Antibody side chains at the surface of a Sphingomonas PqqD family protein

This site mixes greasy patches on helices and strands with charged side chains and exposed backbone. A binder must cover the nonpolar surface while replacing the water that satisfies nearby polar groups.

Target: METRQVIFRKNIGQFLETEIDGEAVLMKVETGRFNALKETGMAIWQAIDGHRDPAAIAASLAERYDIAPDICAADIDAFLRELEQAGFVVAA

Starting antibody Fv: VH: QVQLQESGPGLVKPSQTLSLTCTVSGYSITDLSYWNWIRQHPGKGLEWIGYINFRGSTRYNPSLKSRVTISRDTSKNQFSLKLSSVTAADTAVYYCARKSQGLDYWGQGTLVTVSS VL: DVVMTQSPLSLPVTLGQPASISCRSSQSELSPGFSEIVEWFQQRPGQSPRLLIYGTSNRASGVPDRFSGSGSGTDFTLKISRVEAEDVGVYYCYQNTDDSATFGQGTKLEIK

Backbone model:
């Protein structure tokens, strides 16, 4: 069974990014609504380049850390869907 | 120093339109921020009414949306609230406030009484 | 629509003792890496509200370090480590959403 592999890109122009205490904070420009990205969420966000599906993001994270993360491609896809729902990413 | 000041009539008759203006100094209302109206009924908590953002787009409290209009005059650096068809239930202290990372600057508030 | 529920609504505290105020959002929880943000306000008697905490845990300018905020998901807390007489007032939590913004009911802090 093949999982659906969507490549997302950041929704540039519709949000602003800043950092508070080493954590990324995203603001939706239209509403001023803020969300924080923490730990693995920040790592996934940093790996979004518009060319990686969830499996490629998982591979990128495994290369970046000495210990293989216990995050699978399905978890990354679910997280990206939450970012899409909030308006921070769109399908590439 | 950013400052906000509410102005407008303190007494409004039922069925009329409540109209308030917030004058902003020390910051342009067209720079990145969200310009809010918030009210507080006597002895009660805070109720968000709505905002107009730095681009002129608005959002309103769903419970008030049919009666609320927020607008701005960028040449005077002011934004305004109109609340139509008022009743005694609209008696409250009305605040204007700026949202940046948070609602960080508030006016002093102005009491509006709706009475015959 | 989102409802912010504060507890307790009335909080009598002895001077110098800690105080804790809870705020719960009616929103569904997000994944652990993706958090909602709340703000906390103090309203002293006869005054406008004052921003205490933004971004869930960041003290606004001029706010004493005895105030701290924390939480994630749907549960948020404001703590005062040692209550002083000037802390008397009503405290509100606040959340912005895409469609609206909502204050909690308020918690009245009094010295007993």
């Amino acid at each position: 069974m093949e999982t659906r592999q969507v490549i997302f890109r950041k929704n540039i122009g519709q949000f602003l990014e800043t950092e508070i205490d080493g954590e990324a904070v995203l603001m939706k420009v239209e509403t001023g609504r803020f969300n924080a990205l923490k730990e693995t969420g920040m790592a996934i966000w940093q790996a979004i380049d518009g060319h990686r599906d969830p499996a490629a993001i998982a591979a990128s994270l495994a290369e970046r850390y000495d210990i293989a993360p216990d995050i699978c491609a399905a978890d990354i896809d679910a997280f990206l869907r939450e970012l899409e729902q909030a308006g921070f990413v769109v399908a590439a | 120093q950013v400052q906000l000041q509410e102005s407008g009539p303190g007494l409004v008759k039922p069925s009329q339109t409540l109209s308030l203006t917030c004058t902003v100094s020390g910051y342009s209302i067209t720079d990145l921020s969200y310009w809010n109206w918030i009210r507080q009924h006597p002895g009660k908590g805070l109720e968000w009414i709505g905002y107009i953002n730095f681009r002129g787009s608005t959002r309103y409290n769903p419970s008030l949306k049919s009666r609320v209009t927020i607008s701005r005059d960028t040449s005077k650096n002011q934004f305004s609230l109109k609340l139509s068809s008022v009743t005694a239930a609209d008696t409250a202290v009305y605040y204007c406030a700026r949202k940046s990372q948070g609602l960080d600057y508030w006016g002093q508030g102005t009491l509006v009484t709706v009475s015959s | 629509d989102v409802v912010m529920t504060q507890s307790p609504l009335s909080l009598p505290v002895t001077l110098g003792q800690p105080a804790s105020i809870s705020c719960r959002s009616s929103q569904s929880e997000l994944s652990p890496g993706f958090s909602e943000i709340v703000e906390w306000f103090q309203q002293r008697p006869g005054q406008s509200p004052r921003l205490l905490i933004y971004g869930t845990s960041n003290r606004a300018s001029g706010v004493p370090d005895r105030f701290s905020g924390s939480g994630s998901g749907t549960d948020f807390t404001l703590k005062i480590s040692r209550v002083e007489a000037e802390d008397v007032g009503v405290y509100y939590c606040y959340q912005n959403t895409d469609d609206s913004a909502t204050f909690g009911q308020g918690t009245k802090l009094e010295i007993k």

Numbering runs sequentially along each chain. All structures and outcomes are computed, and none has been checked by experiment. Each candidate is compared with the incumbent, the best design so far.

1. Problem: Heavy-chain Y51 and N53 hydrogen-bond to the backbone of target T31 and E30, respectively, and Y51 also rests against T31. What follows from Y51->L + N53->I? Solution: Predicted binding is far weaker, and the starting design stays. No reliable pose emerges, plausibly because neither hydrocarbon side chain can satisfy the loop's backbone.

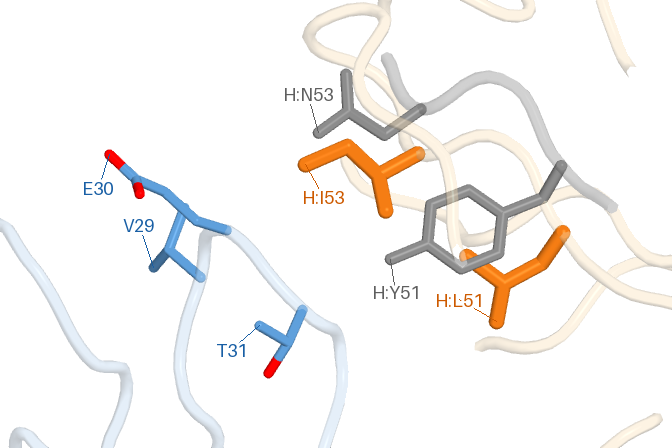
Heavy-chain Y51->L + N53->I near target V29, E30 and T31, with old side chains gray, new ones orange and target residues blue. The close-ups each come from a single predicted structure, whose polar contacts are dashed; the description keeps to bonds found in a majority of the models.

2. Problem: Light-chain G33 makes a backbone hydrogen bond with target K38, while light-chain F34 covers target N35, L37, F79, E82, L83, A86 and F88. How does G33->P + F34->L fare? Solution: It ranks far worse, with no dependable placement. Proline lacks a backbone NH and restricts loop shape, and leucine may fit the patch poorly; either could be responsible.

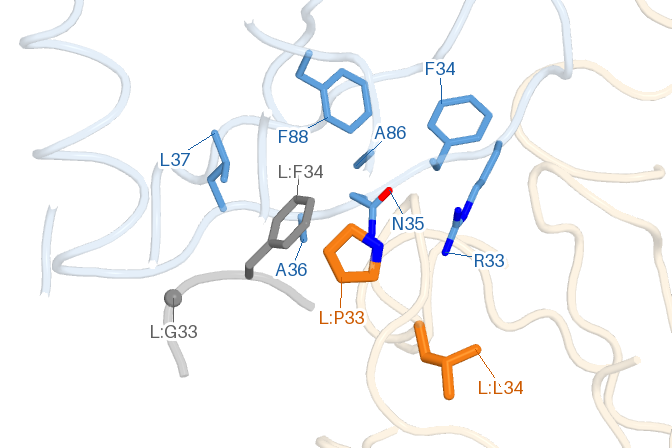
Light-chain G33->P + F34->L, overlaid on the incumbent's pose, near target N35, L37 and F88.

3. Problem: Heavy-chain Y34 lies against target M27, V29, T31 and G32 and bonds to V29's backbone; heavy-chain Y51 holds target T31. What does Y34->E + Y51->H do? Solution: The pair is predicted to be severely deleterious, and the pose is uncertain. Shorter side chains may miss the backbone, and glutamate brings negative charge near target E30.

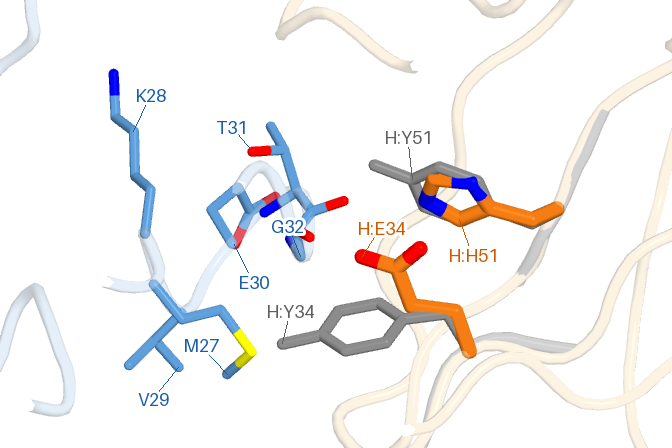
Heavy-chain Y34->E + Y51->H, overlaid on the incumbent's pose, near target M27 and V29 to G32.

4. Problem: Heavy-chain Y34 covers that same target loop, whereas light-chain T97 only grazes target T31 and R33. What about Y34->K + T97->S? Solution: The modelled interaction gets much weaker and yields no trustworthy pose. Candidates carrying either charge at heavy-chain 34 lose heavily, suggesting a need for tyrosine's ring, although neither isolates that swap.

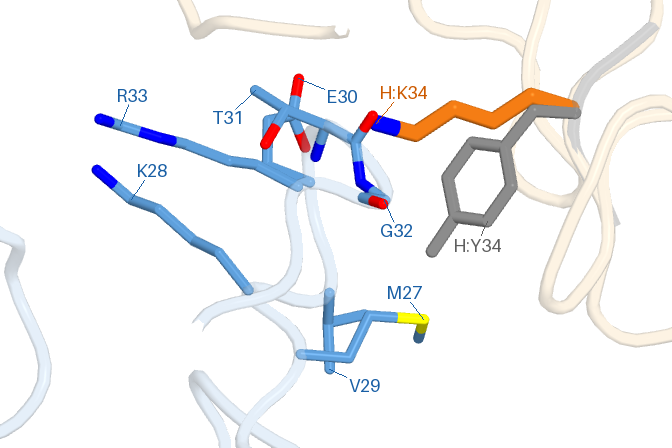
Heavy-chain Y34->K, overlaid on the incumbent's pose, near target M27 to R33.

5. Problem: Light-chain F34 occupies the target patch around L37 and F79, and light-chain N58 leans on target I20. How does F34->M + N58->S compare? Solution: Predicted binding is stronger, making this the incumbent. Light-chain M34 keeps most of the patch but gives up target A86 and F88, and light-chain S58 hydrogen-bonds to target D21. Methionine's flexibility may let the loop settle better, though the swaps cannot be credited separately.

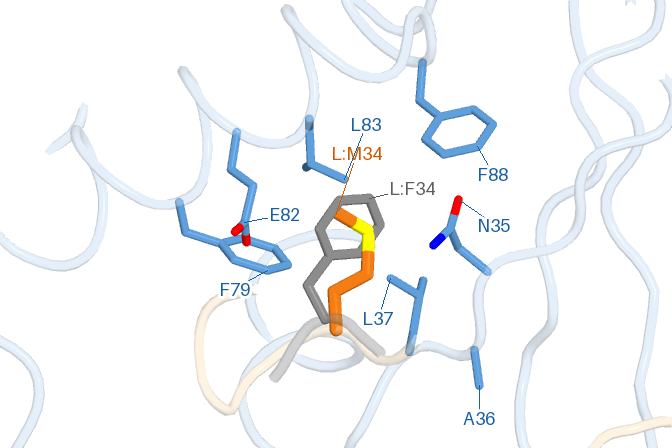
Light-chain F34->M near target L37, F79, E82 and L83.

6. Problem: Heavy-chain Y34 contacts target M27 and G32 and bonds to V29's backbone; light-chain M34 sits in the L37 patch. What happens with Y34->F + M34->F? Solution: The candidate ranks worse. The light-chain ring regains target A86 and F88, while the heavy-chain ring touches target E30, T31 and G32 without the V29 bond. The missing hydroxyl may matter, or methionine may simply fit better.

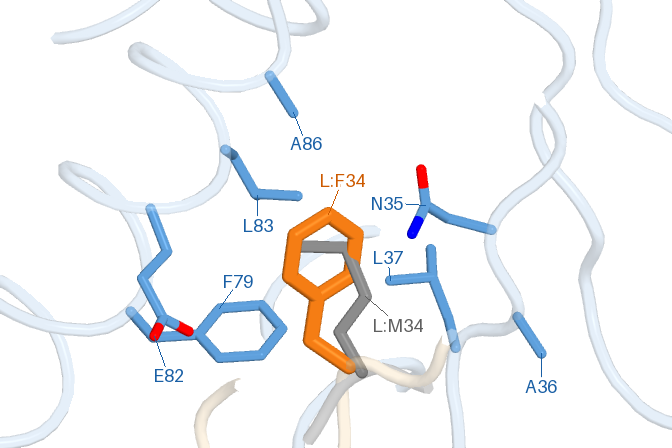
Light-chain M34->F near target L37, F79, L83 and A86.

7. Problem: Heavy-chain L32 touches target L16, and light-chain P32 just brushes target K38. What is the effect of L32->I + P32->L? Solution: Predicted binding is weaker. The isoleucine adds target M27 and the leucine remains peripheral, while heavy-chain K99 loses target F34. These small shifts offer no clear explanation.

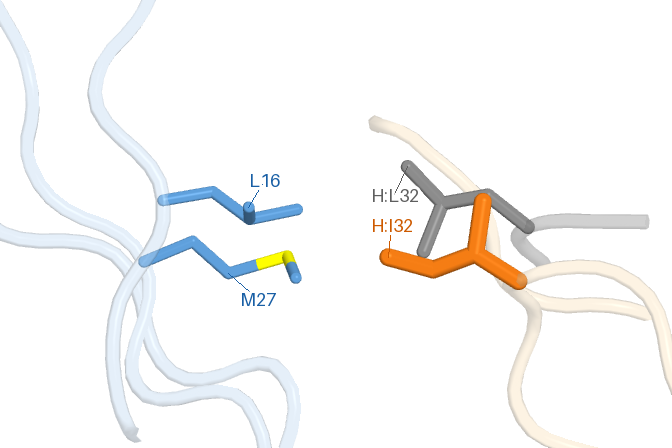
Heavy-chain L32->I near target L16 and M27.

8. Problem: Heavy-chain K99 rests on target F34, and light-chain G33 meets target K38 through backbone alone. How does K99->R + G33->K perform? Solution: The pair is predicted to be beneficial and becomes the incumbent. Heavy-chain R99 keeps target F34 and adds a hydrogen bond to target G32's backbone. Light-chain K33 retains the backbone bond and lies along target T40, G41, I44 and F79. Both probably contribute by extending contact while preserving what was there.

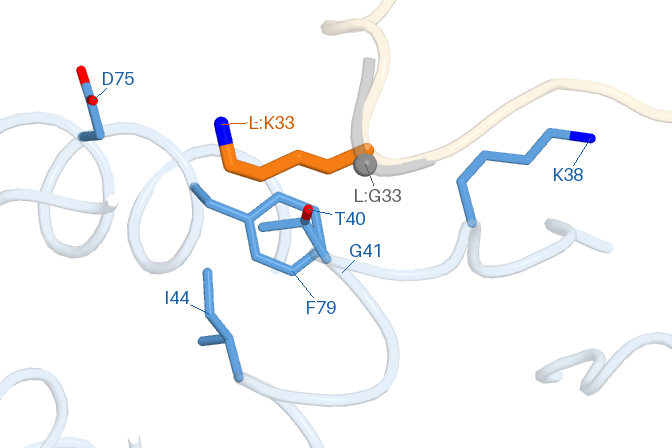
Light-chain G33->K near target K38, T40, G41, I44 and F79.

9. Problem: Light-chain S31 hydrogen-bonds to target E82 through both backbone and side chain, and light-chain G55 skims target I20. What comes of S31->W + G55->S? Solution: The modelled interaction weakens sharply. Tryptophan presses against target E82 and A86, and the new serine against I20, but both E82 bonds disappear. Covering a carboxylate without bonding to it is probably costly.

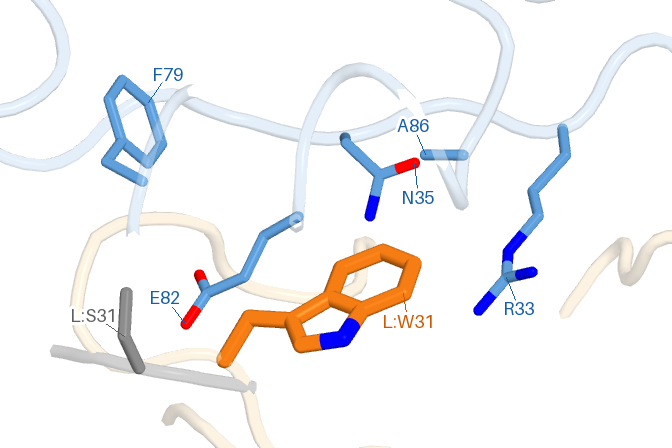
Light-chain S31->W near target E82 and A86.

10. Problem: Light-chain M34 contacts target N35, L37, F79, E82 and L83, while light-chain S58 now only grazes target I20 and D21. How does M34->P + S58->R rank? Solution: Far worse, with no credible pose. Proline probably cannot fill the patch and may distort the loop, though the arginine could share the blame.

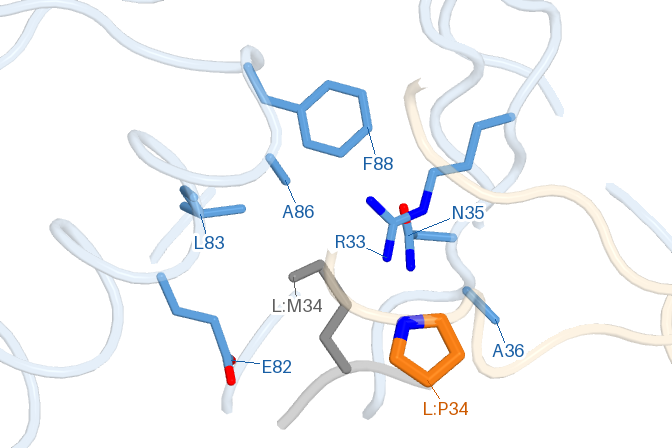
Light-chain M34->P, overlaid on the incumbent's pose, near target N35, L83 and F88.

11. Problem: Light-chain E36 forms a salt bridge with target R33 and a hydrogen bond with target N35; light-chain D98 pairs with target K28 and R33. What does E36->R + D98->T bring? Solution: It is predicted to be deleterious. Both new side chains make only glancing contact, and the salt bridges vanish. Removing both acids and adding a positive charge likely suits this basic patch poorly.

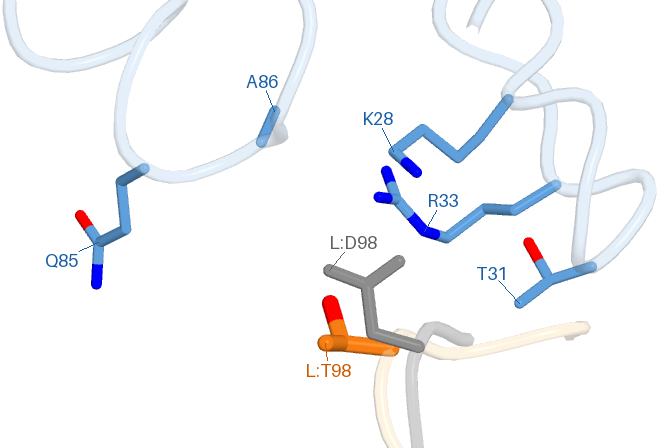
Light-chain D98->T near target K28, T31 and R33.

12. Problem: Light-chain S31 bonds to target E82, and light-chain I37 sits against target V25 and F34. What results from S31->L + I37->F? Solution: Predicted binding is much weaker. The phenylalanine adds target N35 and A36, but the leucine merely touches E82. As with tryptophan, the lost hydrogen bonds are the likely cost, although crowding by the new ring remains possible.

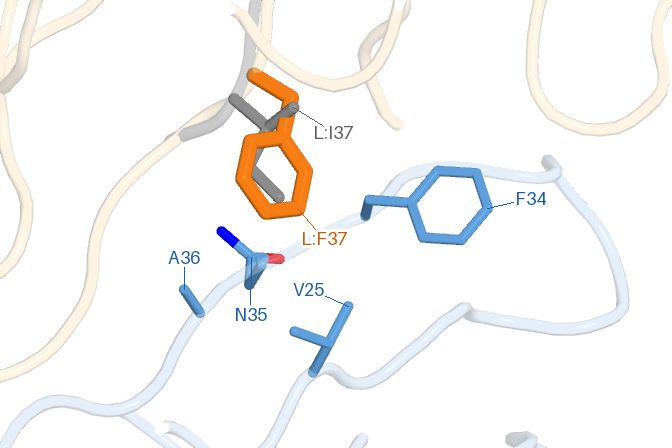
Light-chain I37->F near target V25, F34, N35 and A36.

13. Problem: Heavy-chain S57 hydrogen-bonds to target E30, and light-chain P32 brushes target K38. Where does S57->N + P32->L land? Solution: The pair is predicted to be neutral, so the incumbent stays. Asparagine makes no lasting contact and leucine stays marginal. New bonds from heavy-chain R59 and Q101 to the backbone of target T31 and E19 may compensate. This tolerance hints that the heavy-chain swap caused candidate 7's decline, though the background differs.

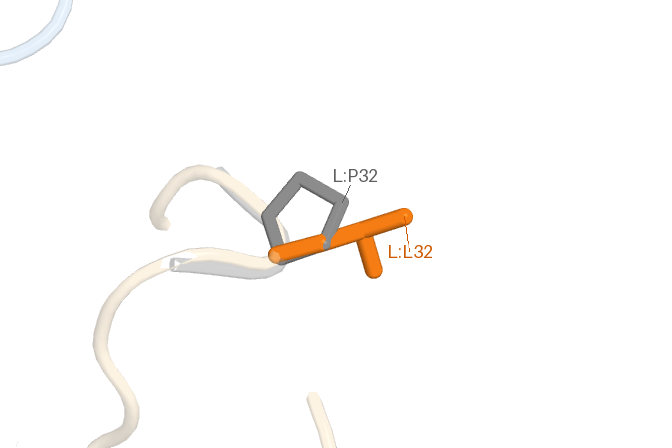
Light-chain P32->L, with no target residue close enough to be drawn.

14. Problem: Light-chain P32 barely reaches target K38, while light-chain N96 hydrogen-bonds to the backbone of target T31 and G32. What about P32->K + N96->H? Solution: The candidate ranks far worse and has no settled pose. Histidine probably cannot reproduce the compact amide's bonding geometry, though lysine beside target K38 may also be unfavorable.

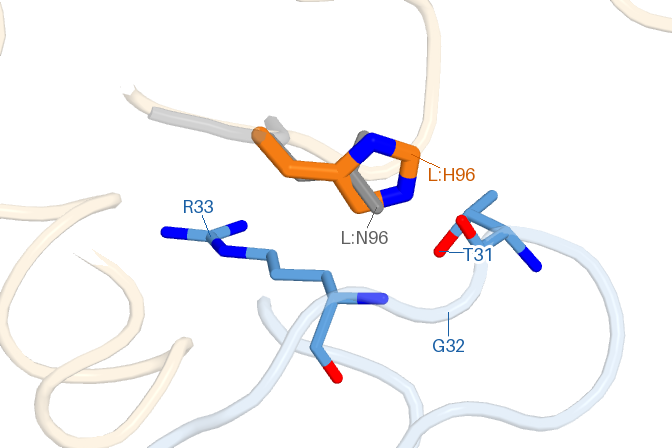
Light-chain N96->H, overlaid on the incumbent's pose, near target T31, G32 and R33.

15. Problem: Heavy-chain D31 has no persistent target contact, and light-chain E36 engages target R33 and N35. How does D31->R + E36->I fare? Solution: The modelled interaction gets stronger, and this candidate takes over. The arginine makes no stable contact, the isoleucine only skims target F34 and N35, and light-chain D98 gains contact with target T31. These contacts do not explain the gain. The E36 salt bridge appears dispensable here, which points to D98->T or the added arginine in candidate 11.

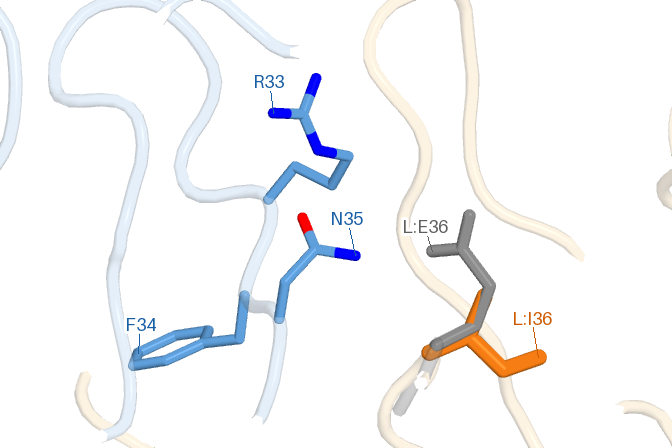
Light-chain E36->I near target R33, F34 and N35.

The best design is candidate 15, which ranks far better than the start and has a confidently predicted interface. It carries heavy-chain D31->R + K99->R and light-chain G33->K + F34->M + E36->I + N58->S.

Final sequence: VH: QVQLQESGPGLVKPSQTLSLTCTVSGYSITRLSYWNWIRQHPGKGLEWIGYINFRGSTRYNPSLKSRVTISRDTSKNQFSLKLSSVTAADTAVYYCARRSQGLDYWGQGTLVTVSS VL: DVVMTQSPLSLPVTLGQPASISCRSSQSELSPKMSIIVEWFQQRPGQSPRLLIYGTSSRASGVPDRFSGSGSGTDFTLKISRVEAEDVGVYYCYQNTDDSATFGQGTKLEIK

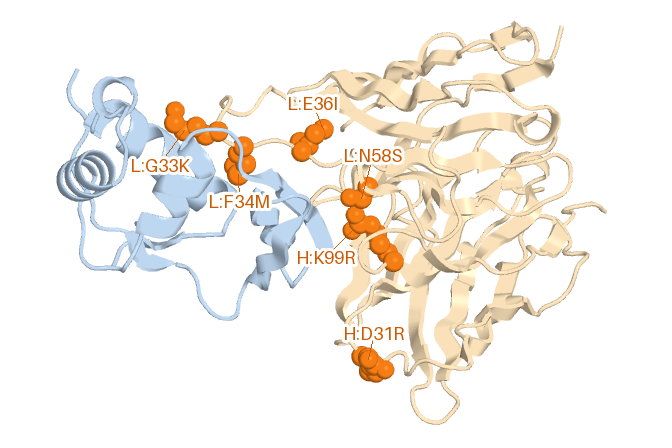
The whole final complex, with the target pale blue, the binder pale orange and side chains that differ from the start as orange spheres.

Because every candidate pairs two swaps, preferences at single positions remain inferences. Around the target's V29 to G32 loop, the predictions favor side chains that hydrogen-bond to backbone: heavy-chain Y34, Y51, N53 and R99, and light-chain N96. They also favor keeping acidic light-chain D98 opposite target K28 and R33, and small, polar light-chain S31 at target E82.

Along the target's N35 to K38 stretch and neighboring helices, the predictions favor preserved backbone pairing, a long lysine at light-chain 33 reaching target I44 and F79, and a flexible methionine at light-chain 34 against target L37. They disfavor proline at those two positions, charge at heavy-chain 34, and trading well-placed hydrogen bonds for nonpolar bulk, even when the larger side chain touches more of the target.